# A nanobody against alpha-tubulin N-acetyltransferase

Target, alpha-tubulin N-acetyltransferase: MDFSFNVNSILPDEITEVDSSLKICRQNVSDRFGFRQLQSMLYEVIDRMGEASAKAQGLHGPITTGKKMEISNHRLYIMKDAQSNNGHGSVVGFLKMGCKKLFVYNHSKIQQEMEPLCVLDFYVHESRQRIGCGKKLFEYMLMNERIPVQHLAIDSPSTKFLSFLSRHYGLQNIIPQVNNFVIFEGFFNNRSGRSLFI

Starting nanobody (both chains are numbered sequentially): QVQLQESGGGLVQSGGSLRLSCAASRNNFSSMIEGWYRQAPGNQRELVASIINSREIKYVDSVKGRFTISRDIAENTVYLQMNSLNPEDTAVYYCKGSRLIGISFEDYWGKGTQVTVSS

Modelled complex:
């Protein structure tokens, strides 16, 4: 997706993480108005990509917007192509993550209260699909979050995303839930982290 | 496939400085450099500094205020700036990374670089 401004000015990396502050960690802007202008450009990126995601999913409206990000505890991973659009760059896709307090059923049909990391929205621009951009973005998230894919909960996944998880990770066996989230076999296993000594 | 290459080790006098570099050879979307560990003769390998995600940097207490870890994402390189070195910092310094293989994380290590601090 192309914009009227240089996306490289607000997205310094191929994949950039954005939280509810809507700040880019590497921006060194001392001017209050310069900061607001960069934040406004980031809002436009998030809003237009969120609209494209909603359209692709057949939703009545976007679940990802700049405003919704500000009032959340969610994280966005935004992928760019720095060289496209005459060197102004293009936004390739995004992945929204966040922890949610859920009551999940295990294999014994017993409810557990948990706060797993969730996939909340995932979109790759139609022109960039099937060339590995989605996998690159998703695996960057897995590495950065330090989470096994089977430990994720998926909010209302599309059949396309379920096929992605099956094809790339062999995730096929769903543990039935009564909520809109999908979890897979292995969700409850080995959840003690490897970060005890980091 | 992915290899870690450490550089910048050597002999330095007490109070001196060194800068260690760790670079990954290729393919950074399924791997990440996590930080630096060190091992003195007869000791276990210990954490020195980690930068394992965008939200967290950690140091062992003995190096806080003297050592600084940083990342260059574009070059896929992690640095350790070591200032005010003392003989107790003498060790082999190892770079550590993680990679995703299927659904599992696997740790991998560089060959190490010797740091020797003379009194």
């Amino acid at each position: 997706m192309d914009f009227s401004f240089n996306v490289n000015s607000i997205l310094p990396d191929e994949i950039t993480e954005v939280d509810s502050s809507l700040k880019i960690c590497r921006q060194n802007v001392s001017d209050r108005f310069g900061f607001r202008q960069l934040q406004s450009m980031l809002y436009e990126v998030i809003d237009r990509m969120g609209e494209a995601s909603a359209k692709a999913q057949g939703l009545h409206g976007p679940i990802t917007t700049g405003k919704k990000m500000e009032i959340s505890n969610h994280r966005l991973y935004i992928m760019k192509d720095a060289q496209s659009n005459n060197g102004h760059g293009s936004v390739v896709g995004f992945l929204k993550m966040g922890c949610k307090k859920l009551f999940v059923y295990n294999h014994s049909k017993i409810q557990q209260e948990m706060e797993p990391l969730c996939v909340l929205d995932f979109y790759v621009h139609e022109s960039r699909q099937r060339i590995g951009c989605g996998k690159k973005l998703f695996e960057y998230m897995l590495m950065n979050e330090r989470i096994p894919v089977q430990h994720l909960a998926i909010d209302s996944p599309s059949t396309k995303f379920l096929s992605f998880l099956s094809r790339h990770y062999g995730l096929q066996n769903i543990i039935p839930q009564v909520n809109n989230f999908v979890i897979f076999e292995g969700f409850f296993n080995n959840r003690s982290g490897r970060s005890l000594f980091i | 496939q992915v290899q870690l290459q450490e550089s910048g080790g050597g002999l330095v006098q007490s109070g001196g400085s060194l800068r260690l570099s760790c670079a990954a050879s290729r393919n950074n979307f399924s791997s990440m450099i996590e930080g630096w560990y060190r091992q003195a003769p007869g000791n276990q390998r210990e954490l020195v500094a980690s930068i394992i995600n965008s939200r967290e940097i950690k140091y062992v207490d003995s190096v806080k205020g003297r050592f600084t870890i940083s990342r260059d994402i574009a070059e896929n390189t992690v640095y350790l700036q070591m200032n005010s070195l003392n003989p107790e910092d003498t060790a082999v310094y190892y770079c550590k990374g993680s990679r995703l293989i299927g659904i599992s994380f696997e740790d991998y290590w560089g060959k190490g670089t010797q740091v020797t601090v003379s009194s």

All structures and binding changes here are computed predictions, and none has been confirmed by measurement.

## The binder's CDR2 and CDR3 loops

Q: What happens to binding if we go with E56→L in CDR2?

A: It is predicted to weaken. Binder E56 has no steady target contact, yet with leucine there the complex has no reliable pose. The contacts do not explain why, and the starting design remains the parent.

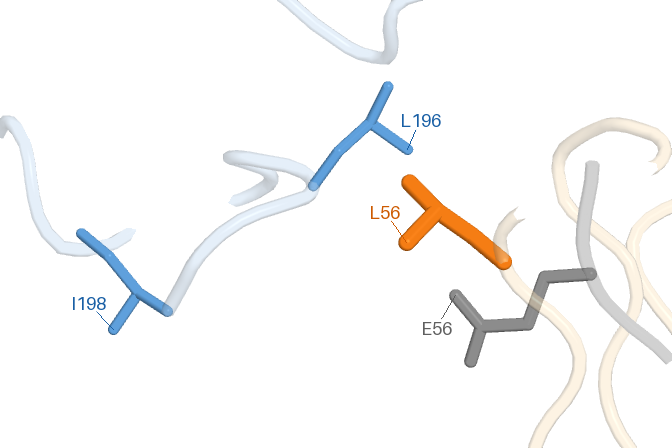
E56→L near target L196 and I198, with the old side chain gray, the new one orange and target residues blue. These views use one predicted model apiece and draw its polar contacts as dashes; some don't hold up in repeat predictions, and the text doesn't count them.

Q: Is L100→R + I103→W + D107→Y in CDR3 bad news for binding?

A: Yes, predicted binding suffers. In the parent, L100 rests on target E139 and L142, I103 rests on target V149 and Y169, and D107 has no lasting contact. Larger side chains may crowd these patches, but the variant's placement is uncertain and no change is tested alone. The parent stays.

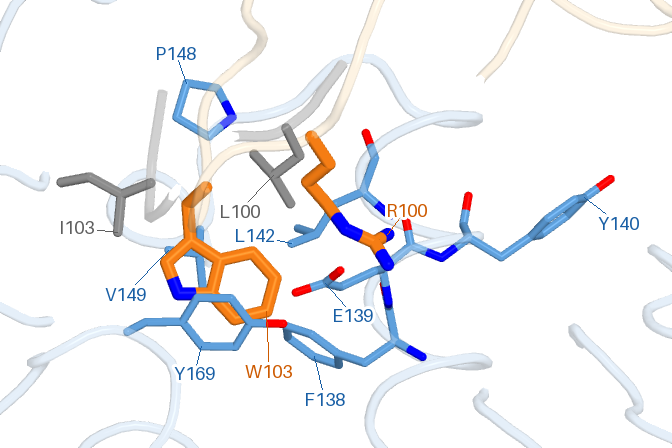
I103→W and L100→R overlaid on the parent's pose, near target E139, L142, V149 and Y169.

Q: Does E56→Y + L100→I + F105→E do anything to binding?

A: Yes, it weakens predicted binding and is dropped. Binder F105 lies against target L142, M143, R146, I147 and P148, a largely nonpolar surface where burying glutamate could be costly. That is only a suspicion, since the other two changes come with it and no dependable pose emerges.

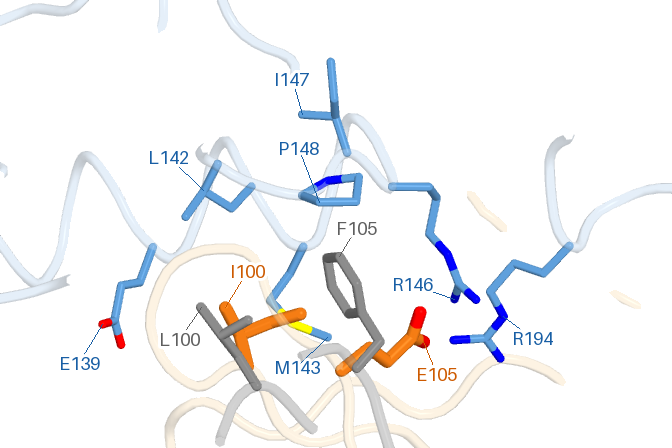
F105→E and L100→I overlaid on the parent's pose, near target L142, M143, R146 and P148.

## CDR1 and the target helix around Y140

Q: What happens with F29→Y in CDR1?

A: Predicted binding improves. Binder F29 packs only on target K136. Tyrosine keeps that contact, adds packing on target E14, I15 and Y140, and hydrogen-bonds to E14. It seems to suit this mixed surface by keeping the ring while offering a polar hydroxyl. This variant becomes the parent.

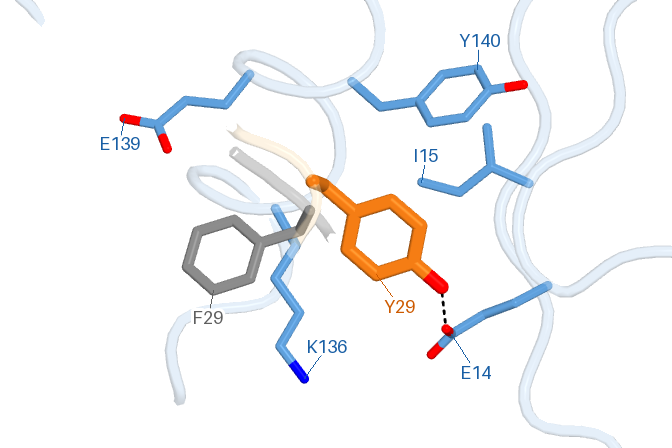
F29→Y among target E14, I15, K136 and Y140.

Q: Is Y29→V + E34→G + S54→P bad news?

A: Yes, modelled binding falls sharply, and the parent stays. The trial removes the tyrosine's ring and hydroxyl along with binder E34's salt bridge to target R146. Proline also constrains CDR2 where S54 grazes target E17. Any of these could matter, and no trustworthy pose is available to separate them.

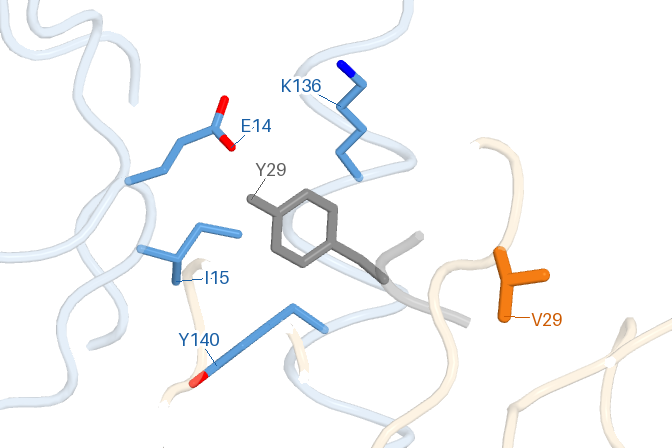
Y29→V overlaid on the parent's pose, near target E14, I15, K136 and Y140.

Q: Does M32→W + S98→V + I103→T do anything?

A: Yes, it strengthens predicted binding, and all three carry forward. In CDR1, W32 keeps methionine's contacts with target M143 and N144 and also reaches Y140. In CDR3, V98 packs on target M143 and R146, which serine only brushed, while T103 retains contact with target V149 and Y169. Binder I52 gains a backbone hydrogen bond to target R146. Fuller packing around M143 is a plausible cause, though the credit belongs to the set.

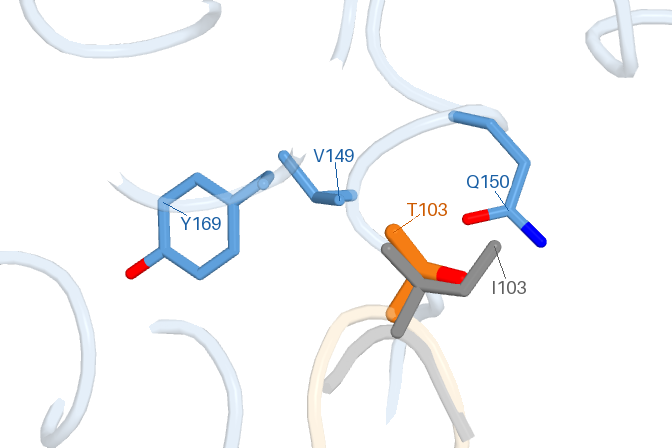
I103→T beside target V149, Q150 and Y169.

Q: What happens if we try Y29→H + S30→K + S54→G?

A: Predicted binding gets much weaker, so the set is discarded. H29 still touches target K136, as Y29 does in this parent, and hydrogen-bonds to target E139. K30 packs on E139, which serine skimmed, but brings its positive charge near target K135. G54 loses serine's hydrogen bond to target E17. The I52–R146 hydrogen bond and L100–E139 packing between binder and target also go. Repulsion and these losses may outweigh the new contacts.

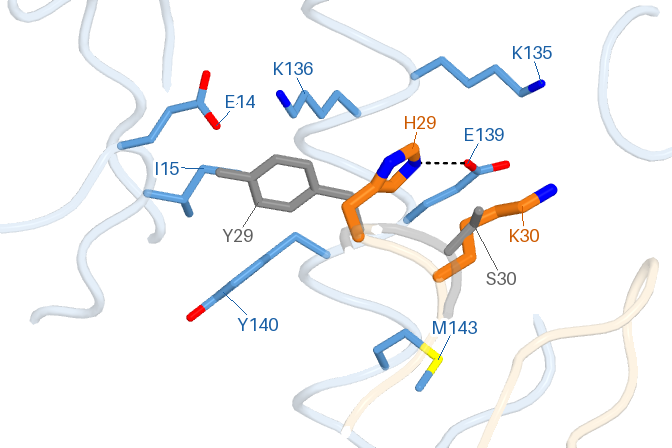
Y29→H and S30→K near target K135, K136, E139 and Y140.

## CDR2 beside target N144 and R146

Q: Is I52→V in CDR2 bad news?

A: No, the prediction is roughly neutral. The shorter valine loses target F197 but keeps both the packing and the backbone hydrogen bond with target R146. Binder R55 gains packing on target R75 and a salt bridge to target E145. Isoleucine's extra carbon appears dispensable, but with no clear gain the parent keeps I52.

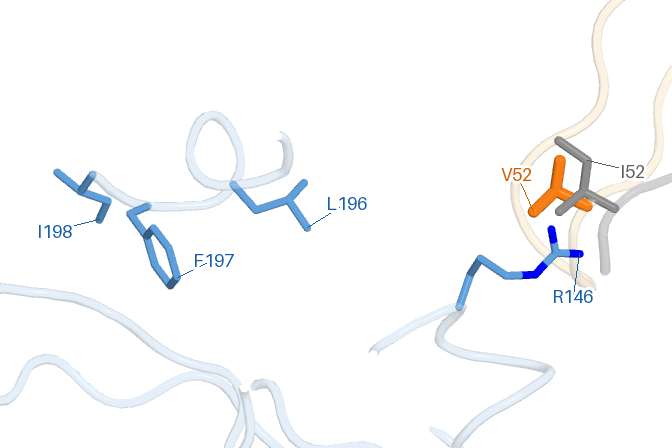
I52→V near target R146, L196 and F197.

Q: Does E56→N do anything to binding?

A: Yes, it strengthens predicted binding and enters the parent. The contacts do not explain this: N56 only grazes target L196, while binder I52 and S54 lose their hydrogen bonds to target R146 and E17. Removing the charge cannot be the whole story, because leucine did that too. A small polar side chain may suit the loop itself.

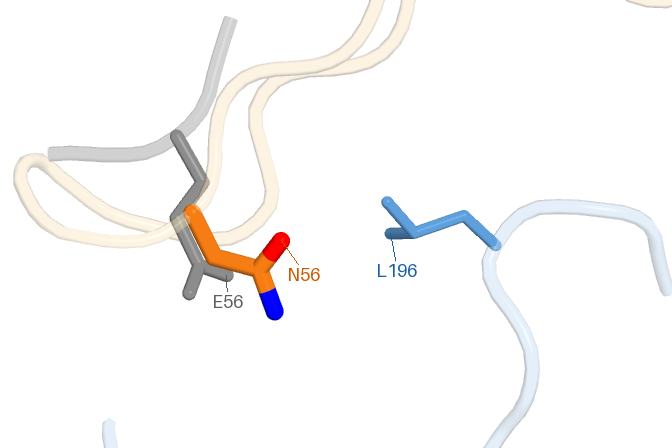
E56→N beside target L196.

Q: What happens with N53→H in CDR2?

A: Modelled binding drops steeply. Binder N53 packs on target N144 and hydrogen-bonds to its backbone. Histidine still packs and hydrogen-bonds with N144, but the bond is no longer to the backbone. The exact geometry of asparagine's amide may be what counts, and N53 stays.

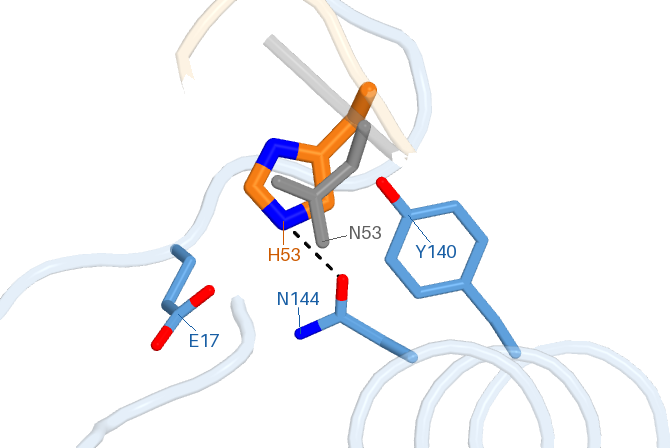
N53→H near target E17, Y140 and N144, with the parent overlaid on the new pose.

Q: Is N53→Y bad news?

A: Yes, predicted binding suffers badly, and the parent is unchanged. Tyrosine leaves target N144 and packs on Y140 instead. Binder S54 gains hydrogen bonds to target E17 and N144, but I52 loses its packing on target R146 and R55 its salt bridge to E17. The ring seems to rearrange the loop without replacing asparagine's backbone bond.

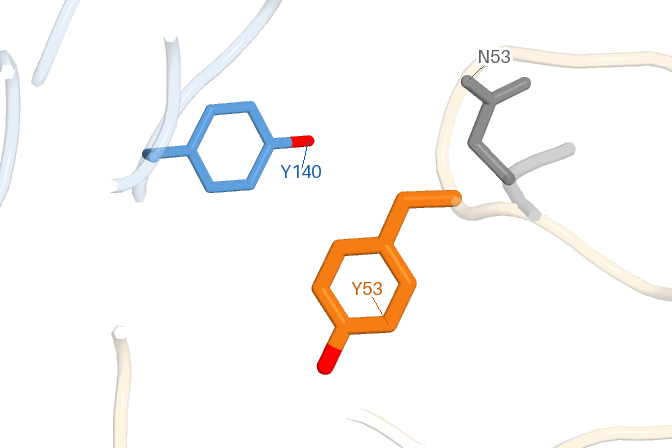
N53→Y beside target Y140, with the parent overlaid on the new pose.

Q: Does R55→Y in CDR2 do anything?

A: Yes, it weakens predicted binding. Binder R55 forms salt bridges with target E17 and E145 and packs on target R75 despite their like charges. Tyrosine merely rests on E17. Pairing with the two glutamates apparently outweighs the nearby repulsion, so R55 stays.

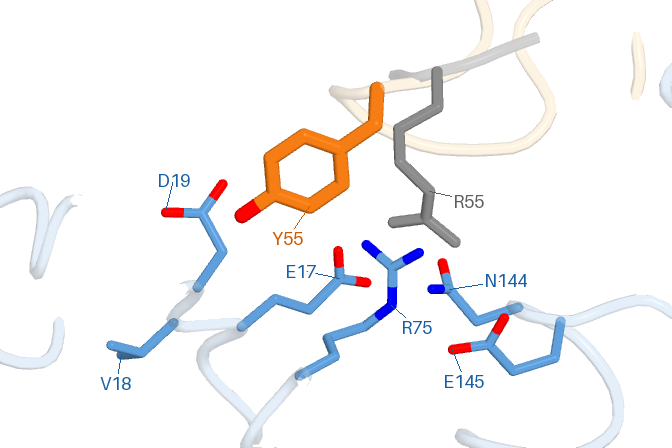
R55→Y near target E17, R75 and E145.

## Across the three binding loops

Q: What happens if we go with W32→R in CDR1?

A: Very little; predicted binding is about the same. Arginine gives up target Y140, keeps packing on M143 and N144, and adds a hydrogen bond to N144. Elsewhere, binder D107 gains a salt bridge to target R146, while binder K96 brings a like charge near it. These gains and losses may cancel, and the parent retains W32.

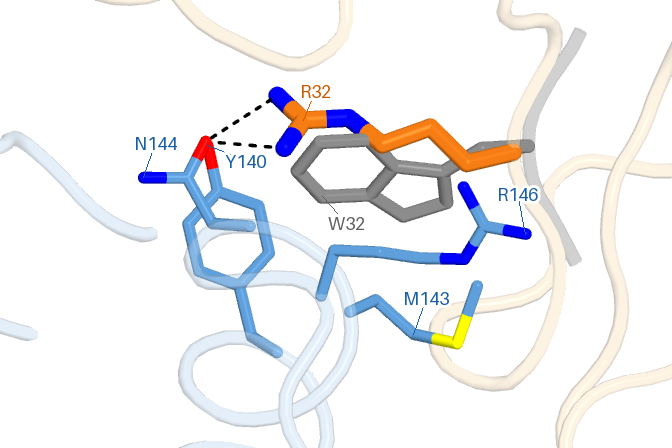
W32→R among target Y140, M143, N144 and R146.

Q: Is S30→D + I52→T + N56→M bad news?

A: Yes, predicted binding is far weaker, and the set is dropped. Aspartate puts a negative charge where binder S30 skims target E139. Threonine adds polarity where I52 packs on target R146 and L196, and methionine replaces the asparagine favored earlier. The pose is too uncertain to say which of these matters.

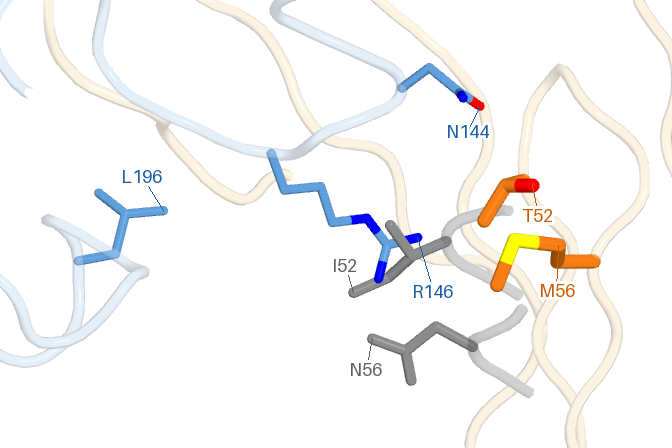
I52→T and N56→M near target N144, R146 and L196.

Q: Does S31→F + I33→P in CDR1, plus I101→R in CDR3, do anything?

A: Yes, it strengthens predicted binding, and all three join the parent. F31 only brushes target M143, as serine did, and positions 33 and 101 have no steady contact before or after. The differences lie elsewhere in the binder: L100 gains packing on M143, T103 gains a backbone hydrogen bond to target Q150, and F105 loses target L142. The set may act indirectly by reshaping the loops.

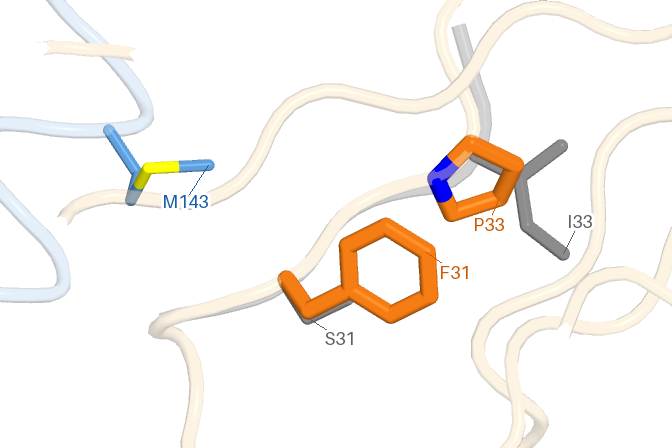
S31→F and I33→P, shown with target M143.

Q: What happens with N53→K?

A: Predicted binding gets weaker, so N53 stays. Lysine trades the backbone hydrogen bond to target N144 for packing and a salt bridge with target E145. Binder R55 loses its own bridge to E145, so the ion pair seems only to change hands. As with histidine and tyrosine, the backbone bond is missing.

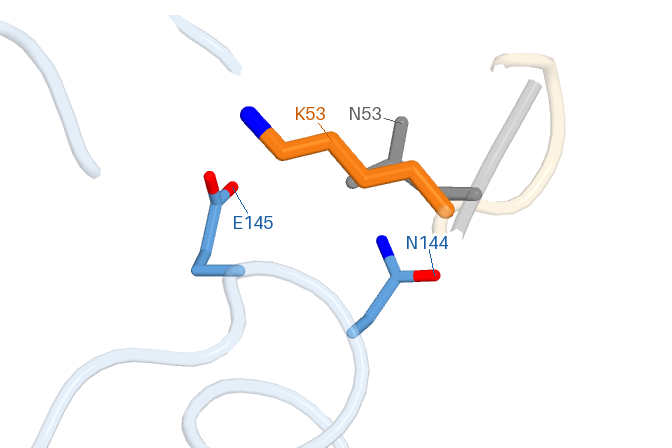
N53→K beside target N144 and E145.

Q: Is I52→P + G102→A + T103→I bad news?

A: Yes, modelled binding suffers, and the parent stands. P52 exchanges packing on target R146 for a backbone hydrogen bond to it. A102 lightly touches target V149, H168 and Y169, where glycine grazed only Y169. I103 keeps the contacts with target V149 and Q150 and adds Y169, while binder F105 regains target L142. These gains do not explain the decline; lost packing on R146 or restricted backbone freedom might.

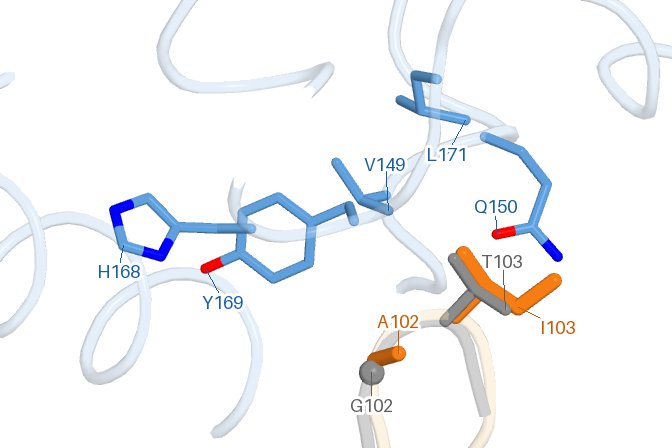
T103→I and G102→A near target V149, Q150, H168 and Y169.

## The whole interface

The best design carries F29→Y + S31→F + M32→W + I33→P + E56→N + S98→V + I101→R + I103→T. It is predicted to bind far better than the start, and its interface is modelled with confidence.

Final nanobody: QVQLQESGGGLVQSGGSLRLSCAASRNNYSFWPEGWYRQAPGNQRELVASIINSRNIKYVDSVKGRFTISRDIAENTVYLQMNSLNPEDTAVYYCKGVRLRGTSFEDYWGKGTQVTVSS

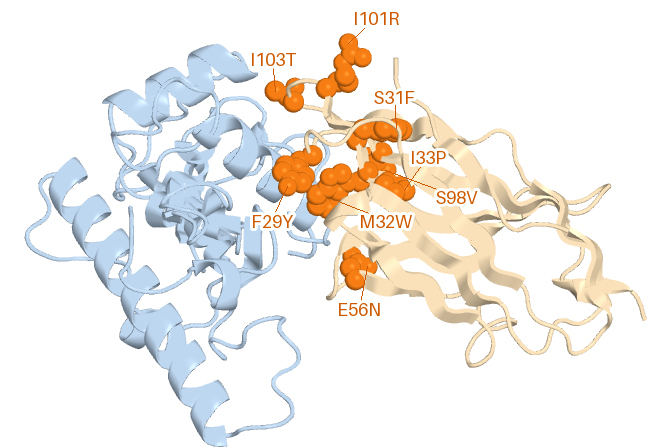
The final complex, with the target pale blue, the binder pale orange and side chains that differ from the start as orange spheres.

The predictions favor covering the target helix from K136 to N144 and the loop that follows it. Binder position 29 does best with tyrosine, which packs on target I15, K136 and Y140 and hydrogen-bonds to E14. Position 32 accepts tryptophan or arginine against target M143 and N144. Nonpolar L100 and F105 cover target L142, M143, I147 and P148, and T103 meets target V149 and Q150, although these three positions were only changed in combinations.

Around target R146, the favored design has binder E34 for a salt bridge and V98 and I52 for packing, with valine also tolerated at 52. In CDR2, the predictions favor asparagine at 53 for the backbone of target N144, arginine at 55 for target E17 and E145, and asparagine at 56.

They argue against histidine, tyrosine or lysine at binder position 53, tyrosine at 55 and leucine at 56. More tentatively, since the evidence comes from combined changes, they discourage charged side chains at 30, 100 and 105.